The target is a HEAT repeat domain-containing protein from Actinomycetes.

Target sequence: MSVRFVPHTALAREEVEKLAEQFDWELYSTKAIAGNSPSQQIWLTPDRGAAVYWIEDDLLQVDYIMIAGPDRGSTVELVRERIGVHDNATMAELFDSTRDGVAVMNALRMLCVHCSGPFDPEMFALFRWAMNDPEPLVRRIAVFCAGRVDWEELDPLFAFLQEHDPEEEVRDEARRTIAERNRVESAKA

Starting minibinder: MKKVLKNAILRQLEGYPKEAEEIKELMEKNPDDDEFFRKLDEIIMSGLEAGKSKEEIAKIILEKLR

Predicted complex (target, then binder):
Amino acid sequence: MSVRFVPHTALAREEVEKLAEQFDWELYSTKAIAGNSPSQQIWLTPDRGAAVYWIEDDLLQVDYIMIAGPDRGSTVELVRERIGVHDNATMAELFDSTRDGVAVMNALRMLCVHCSGPFDPEMFALFRWAMNDPEPLVRRIAVFCAGRVDWEELDPLFAFLQEHDPEEEVRDEARRTIAERNRVESAKA
Amino acid sequence: MKKVLKNAILRQLEGYPKEAEEIKELMEKNPDDDEFFRKLDEIIMSGLEAGKSKEEIAKIILEKLR
């Protein structure tokens, strides 16, 4: 189980480093990018209860914080308190502060990282609107990003676009997304 | 969120017909009316997912929310 945070700015990496110094987190690993694998810095809390990742994901074009480990709760709260990270309200504002399709697509990439927990109807609505956007590239990116979110409520939206979207590229993305999600679900069985 | 995604709605209206200006005016008259925007969201989304034309959706908006 892990918690992912999208920071407001790339300067958040420096803030993670400051927390690591303040709380004696041990730098465990620095992985350079190999092919399309993301760059990572990983710190361990002194009690080994949590691992804090700074991730630069070139596929999503998003930098983010991930916190894993059996005793991560206090570390999650510390990061939420000390680092400027998005919550549901600020994430929604990214979509409501622009009419520019490129900005919406960037927000979608951040949104799929943000949506790492239980189903949230307000965040779901952001995907739903984007999958019905007038620009086909926005719809395609919405499918790509939403496909990474483990909410079964998204599956009817993919099915609708696969069957009905006027653009072949959007239908193809929806088809691939459904196939991958079915593959993952079958592996669990 | 109580506040609807106003800019998402405005992006949809770029492809709507001549009624778009009247709908934008309704949005401006009701800037903090959460029930108005909830209804607007529902009409647009349900219409798109039912395959209704942009003209049909716009007429329903004006018919129900004026």
């Amino acid at each position: 189980m892990s918690v992912r945070f999208v920071p407001h700015t790339a300067l958040a990496r420096e803030e993670v480093e400051k927390l690591a110094e303040q709380f004696d987190w041990e730098l465990y690993s620095t992985k350079a990018i190999a092919g399309n694998s993301p760059s990572q810095q990983i710190w361990l809390t002194p009690d080994r209860g949590a691992a804090v990742y700074w991730i630069e994901d070139d596929l999503l074009q998003v930098d983010y914080i991930m916190i894993a480990g059996p005793d991560r709760g206090s570390t999650v709260e510390l990061v939420r308190e000390r680092i400027g990270v998005h919550d549901n309200a600020t994430m929604a504002e990214l979509f409501d502060s622009t009419r520019d399709g490129v900005a919406v697509m960037n927000a979608l990439r951040m949104l799929c990282v943000h949506c790492s927990g239980p189903f949230d109807p307000e965040m779901f609505a952001l995907f739903r609107w984007a999958m019905n956007d007038p620009e086909p590239l926005v719809r395609r990116i919405a499918v790509f990003c939403a496909g990474r979110v483990d909410w079964e409520e998204l599956d009817p939206l993919f099915a609708f676009l696969q069957e009905h979207d006027p653009e072949e590229e959007v239908r193809d993305e929806a088809r691939r997304t459904i196939a991958e999600r079915n593959r993952v679900e079958s592996a669990k069985a | 969120m109580k506040k609807v995604l106003k800019n998402a709605i405005l992006r949809q209206l770029e492809g709507y017909p001549k009624e778009a200006e009247e709908i934008k005016e309704l949005m401006e008259k009701n800037p903090d009316d959460d029930e108005f925007f909830r209804k607007l969201d529902e009409i647009i989304m349900s219409g798109l997912e039912a395959g209704k034309s942009k003209e049909e959706i716009a007429k329903i908006i004006l018919e129900k929310l004026r």

All structures and binding outcomes here are computed estimates that still need testing in the lab.

The first candidate makes the swap p.Val4Ile, at a binder valine that only grazes the target's Asp96. True or false: compared with the template, meaning the best design so far, predicted binding changes very little?

Result: True, so the starting design remains the template. Ile4 reaches the target's Ala92 and Leu126, but this extra nonpolar contact seems to add little.

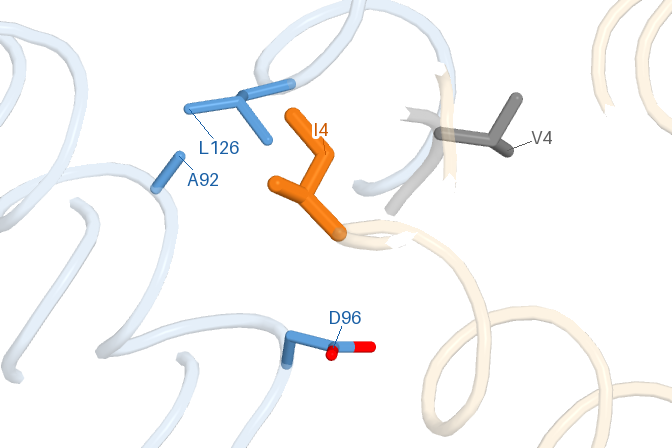
The p.Val4Ile swap, with the old binder laid onto the new pose, the old side chain gray, the new one orange and target Ala92, Asp96 and Leu126 blue. Each close-up shows one of several predicted models, with close polar atoms joined by dashes; only those that persist from model to model count as bonds in the text.

Binder Ala8 rests against the target's Trp129, a helical turn along from Val4. Is predicted binding lower or higher after p.Val4Leu and p.Ala8Glu together?

Result: Much lower, with no reliable bound structure. Pressing a charged glutamate against the tryptophan may be costly, though the leucine could also contribute.

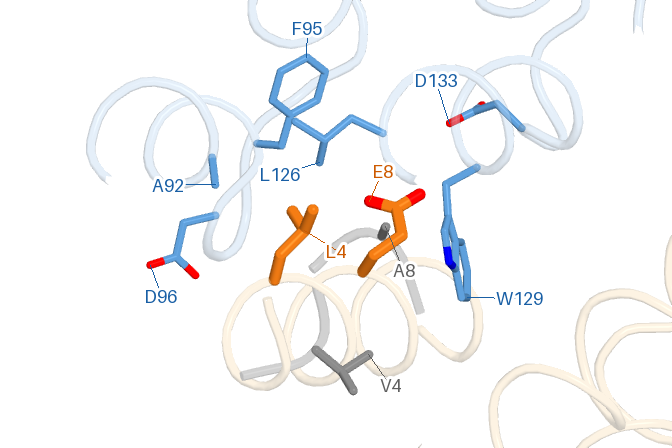
The p.Val4Leu and p.Ala8Glu swaps, with target Asp96, Leu126 and Trp129.

Binder Arg11 forms salt bridges with the target's Asp133 and Glu135, and lies against Arg99 while hydrogen bonding to its backbone. Binder Met45 contacts target Arg128, Trp129 and Asn132. True or false: a candidate with p.Arg11Glu and p.Met45Gln is predicted to bind less tightly than the template?

Result: True, far less tightly, and its placement becomes uncertain. One swap puts a negative charge beside acidic residues and the other makes a packing side chain polar, so either could be responsible.

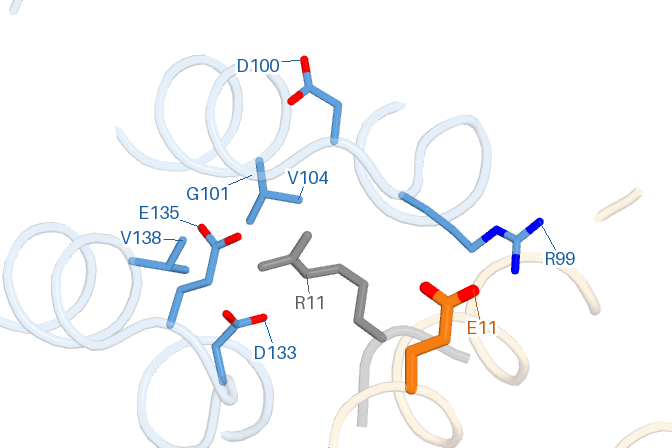
The p.Arg11Glu swap laid onto the earlier design's pose, with target Arg99, Asp133 and Glu135.

Binder Leu5 leans on the target's Leu126 and Trp129. If you trimmed it with p.Leu5Ala, what would you anticipate?

Result: Essentially no predicted change, and the template stays. Ala5 makes no lasting contact, but binder Val4 now meets target Leu126, perhaps making up for the loss.

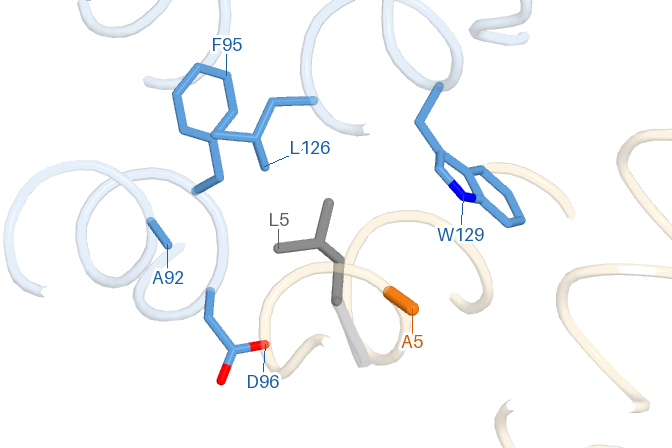
The p.Leu5Ala swap, with target Leu126 and Trp129.

True or false: p.Met45Thr, replacing the methionine that lies across target Arg128, Trp129 and Asn132, changes predicted binding very little?

Result: False; modelled binding deteriorates sharply, leaving no trustworthy complex. Threonine is short, polar and branched near the backbone, so it probably cannot cover the same surface.

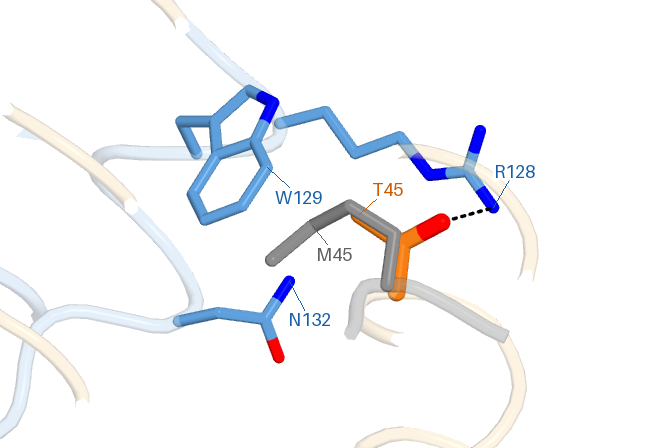
The p.Met45Thr swap, with target Arg128, Trp129 and Asn132.

Binder Ala8 offers only a methyl group to the target's Trp129. Is predicted binding lower or higher after p.Ala8Phe?

Result: Much higher, and this candidate becomes the template. Phe8 packs against target Trp129 and Asn132, and its large ring likely buries surface that alanine leaves uncovered. Nearby contacts shift too: binder Met1 gains target Leu126 and Trp129, while binder Lys6 loses a backbone hydrogen bond to target Asp96.

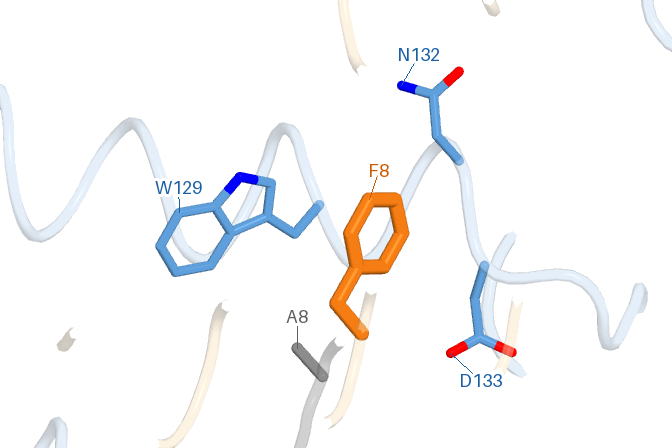
The p.Ala8Phe swap, with target Trp129, Asn132 and Asp133.

Binder Lys3 now rests on the target's Asp96, and binder Asn7 hydrogen bonds to that residue's backbone. True or false: p.Lys3Arg with p.Asn7Gly is predicted to bind less tightly than the template?

Result: True, it is expected to bind less tightly. Arg3 only brushes target Glu93 and Asp96, and Gly7 holds no steady contact. Glycine removes the hydrogen-bonding side chain and tends to loosen helices, making it the likelier cause, though the swaps are not separated here.

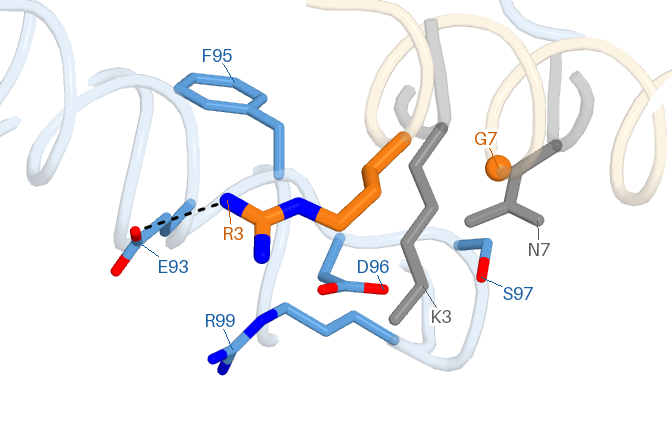
The p.Asn7Gly and p.Lys3Arg swaps, with target Glu93, Asp96 and Arg99.

Binder Phe8 sits against target Trp129 and Asn132. What would you anticipate from p.Phe8Val?

Result: A large decline in predicted binding. Val8 touches target Phe95 and Trp129, while binder Met1 loses its packing against target Glu122, Leu126 and Trp129. With both alanine and valine well behind phenylalanine, a small nonpolar group appears insufficient here.

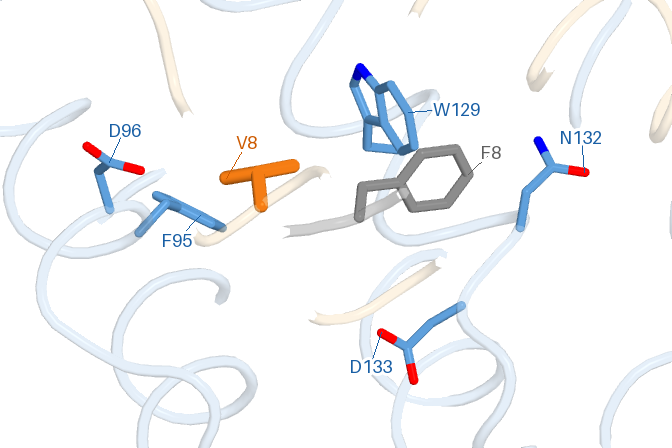
The p.Phe8Val swap, with target Phe95, Trp129 and Asn132.

Binder Glu49 forms a salt bridge with the target's Arg128 and touches its Phe160, while binder Lys3 lies on target Asp96. True or false: p.Lys3Arg with p.Glu49Lys changes predicted binding very little?

Result: False; predicted binding improves, and both swaps join the template. Arg3 forms salt bridges with target Glu93 and Asp96, and binder Asn7 gains a hydrogen bond to the backbone of target Thr98. Lys49 keeps the Phe160 contact but gives up the bridge. Pairing arginine with the acidic patch is a plausible explanation, although neither swap can take sole credit.

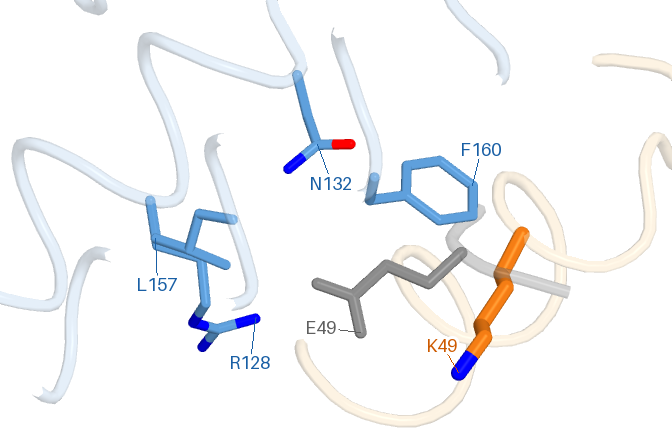
The p.Glu49Lys swap, with target Arg128 and Phe160.

In this template, Val4 contacts target Ala92 and Asp96. Binder Asn7 hydrogen bonds to the target backbone at Phe95, Asp96 and Thr98, and touches Arg99. Is predicted binding lower or higher after p.Val4Ile and p.Asn7Gly?

Result: Lower. Ile4 spreads over target Ala92, Phe95, Leu126 and Trp129, but Gly7 merely skims target Ser97. Since isoleucine alone makes little difference in the starting design, losing asparagine's hydrogen bonds is the probable cost.

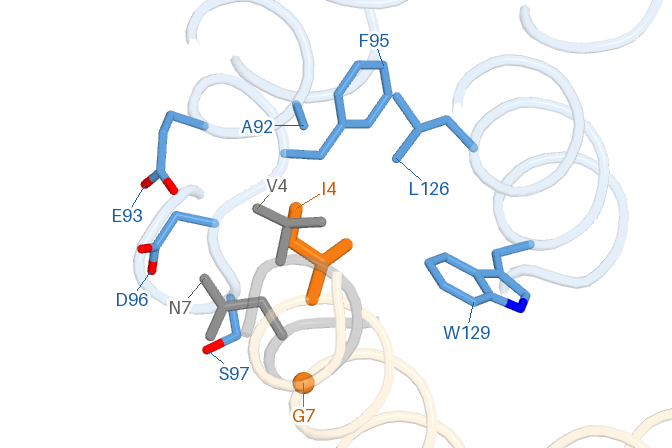
The p.Val4Ile and p.Asn7Gly swaps, with target Ala92, Phe95 and Ser97.

Binder Lys54 is just within reach of target Pro134, and binder Val4 sits on target Ala92 and Asp96. True or false: p.Val4Glu with p.Lys54Arg is predicted to bind less tightly than the template?

Result: True, by a wide margin. Arg54 gains a hydrogen bond to the backbone of target Asn132, but Glu4 lies against target Asp96, which loses its salt bridge to binder Arg3. Repulsion between the acids may be the problem, though the arginine swap cannot be ruled out.

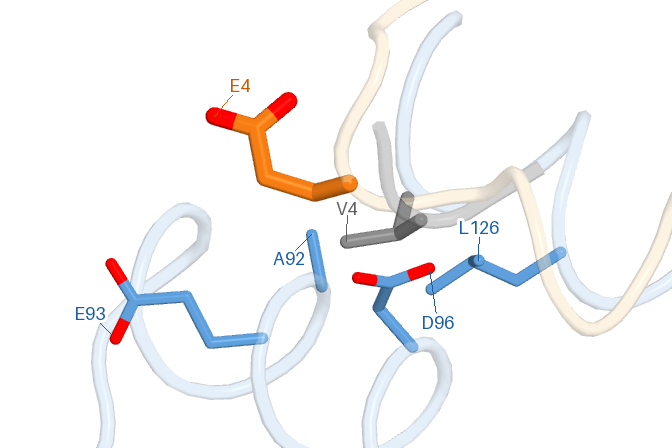
The p.Val4Glu swap, with target Ala92, Glu93 and Asp96.

Take the same binder positions, Val4 on target Ala92 and Asp96, and Lys54 at the edge of target Pro134. What would you anticipate from p.Val4Ile with p.Lys54Gln?

Result: Essentially no change in computed binding, so neither is kept. Ile4 meets target Ala92 and Leu126, and Gln54 still hardly reaches Pro134. Isoleucine again looks interchangeable with valine.

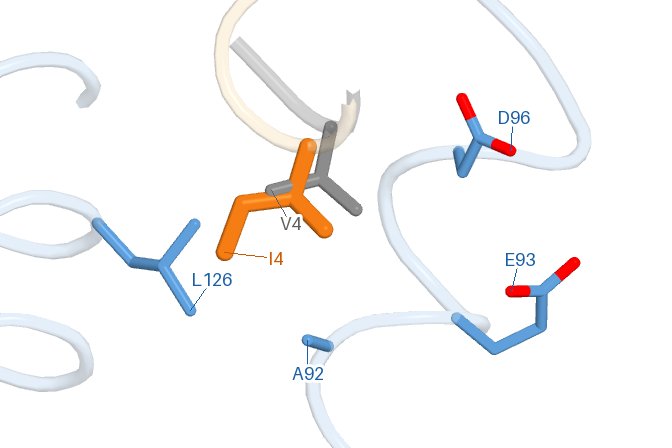
The p.Val4Ile swap, with target Ala92, Asp96 and Leu126.

Binder Met45 spans target Arg128, Trp129 and Asn132. True or false: p.Met45Tyr leaves predicted binding about where it is?

Result: False; predicted binding falls steeply. Tyr45 keeps Arg128 and Asn132 but loses Trp129, and binder Asn7 loses its hydrogen bonds to target Phe95 and Thr98. The rigid ring may change how the whole binder sits.

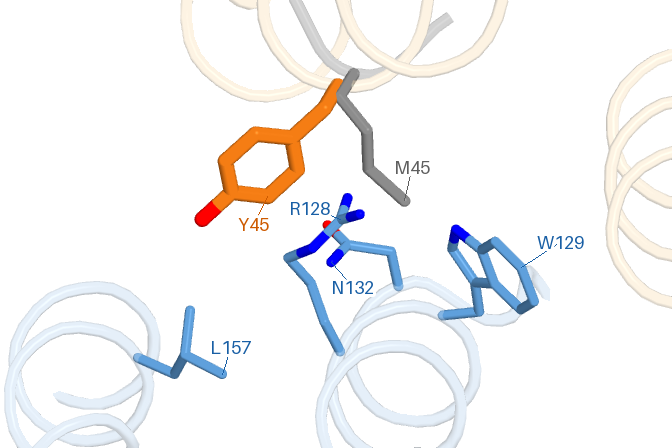
The p.Met45Tyr swap, with target Arg128, Trp129 and Asn132.

Binder Leu48 makes only glancing contact with the target's Asn132. Is predicted binding lower or higher after p.Leu48Lys?

Result: Much lower. Lys48 settles against Asn132 and hydrogen bonds to its backbone, yet binder Asn7, Leu10 and Arg11 each lose a contact with target Arg99. The local gain seems to come at the expense of the hold on that loop.

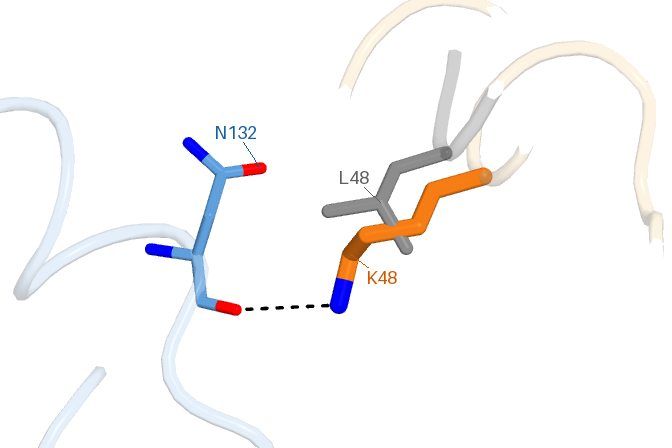
The p.Leu48Lys swap, with target Asn132.

Binder Leu10 lies along the target's Arg99. True or false: the p.Leu10Ile candidate is predicted to bind less tightly than the template?

Result: True, far less tightly. Ile10 has no stable target contact, and Arg99 also loses its packing with binder Asn7 and its backbone hydrogen bond from binder Arg11. Isoleucine matches leucine in size but branches earlier, so shape is probably what matters.

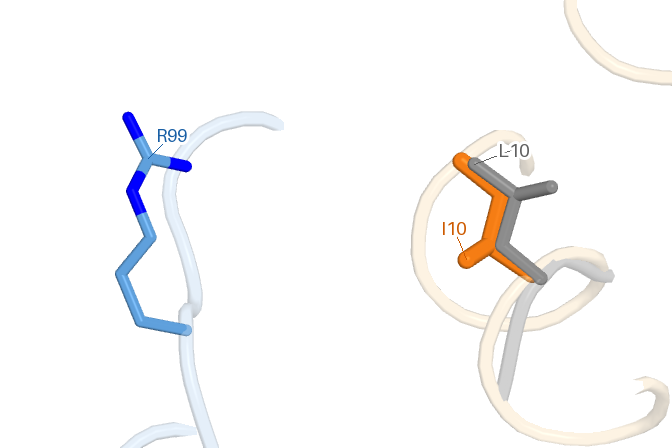
The p.Leu10Ile swap, with target Arg99.

If you tried p.Met45Phe, where the binder's methionine covers target Arg128, Trp129 and Asn132, what would you anticipate?

Result: A large predicted decline. Phe45 touches the same residues, so its own contacts do not explain the drop. As with tyrosine, binder Asn7 loses hydrogen bonds to target Phe95 and Thr98, suggesting that a ring here disturbs the fit elsewhere.

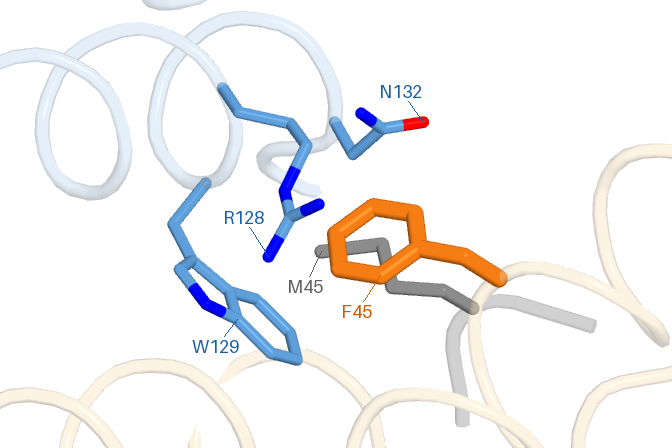
The p.Met45Phe swap, with target Arg128, Trp129 and Asn132.

Binder Lys49 rests on target Phe160, a turn from where binder Met45 meets target Arg128, Trp129 and Asn132. True or false: p.Met45Glu with p.Lys49Leu changes predicted binding very little?

Result: False; modelled binding deteriorates greatly, and no dependable bound arrangement emerges. Losing methionine is the likelier cause, given the other swaps at that position, but the leucine's share is unknown.

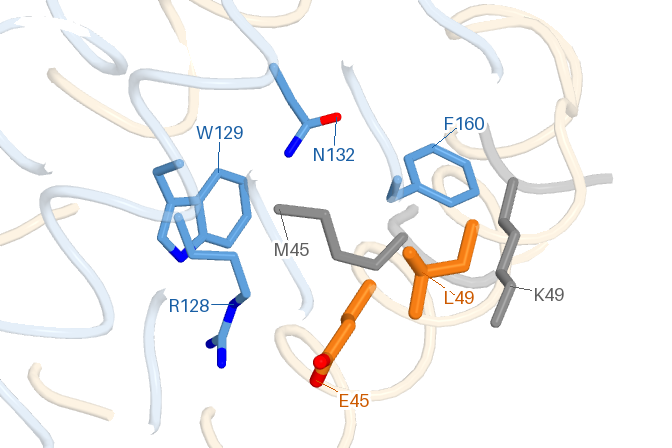
The p.Met45Glu and p.Lys49Leu swaps, with target Arg128, Trp129 and Phe160.

The best design overall carries p.Lys3Arg, p.Ala8Phe and p.Glu49Lys. It is predicted to bind far better than the starting design, with a confidently modelled interface.

Final sequence: MKRVLKNFILRQLEGYPKEAEEIKELMEKNPDDDEFFRKLDEIIMSGLKAGKSKEEIAKIILEKLR

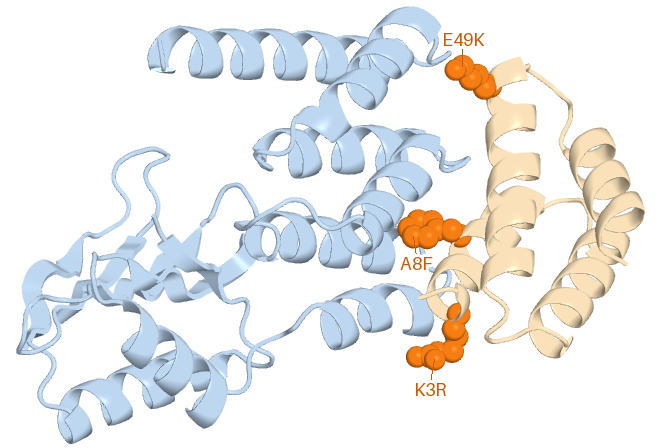
The final complex, with the target pale blue, the binder pale orange and side chains that differ from the start as orange spheres.

The predictions favor a binder that surrounds the target's Trp129 with well-fitted nonpolar side chains. Binder position 8 does best with phenylalanine, which in the final model nestles among target Phe95, Val104, Leu126, Trp129 and Ala130. Position 45 favors flexible methionine over the aromatic and polar alternatives tried. Binder Ile9, Asp41 and Ile44 also contact Trp129, though their importance is untested.

Along the target loop around Arg99, the models favor binder Asn7 for its hydrogen bonds to the backbone, Leu10 for its shape, and Arg11, which also pairs with target Asp133 and Glu135. Binder Arg3, facing target Glu93 and Asp96, is favored in combination with Lys49. There is some freedom at binder position 4, which accepts valine or isoleucine, and at position 5, which tolerates alanine in the starting design.

The predictions argue against shrinking binder Phe8, replacing Met45, or placing isoleucine at 10 or lysine at 48. On the less direct evidence of paired swaps, they also disfavor glycine at 7 and glutamate at 4, 8 or 11.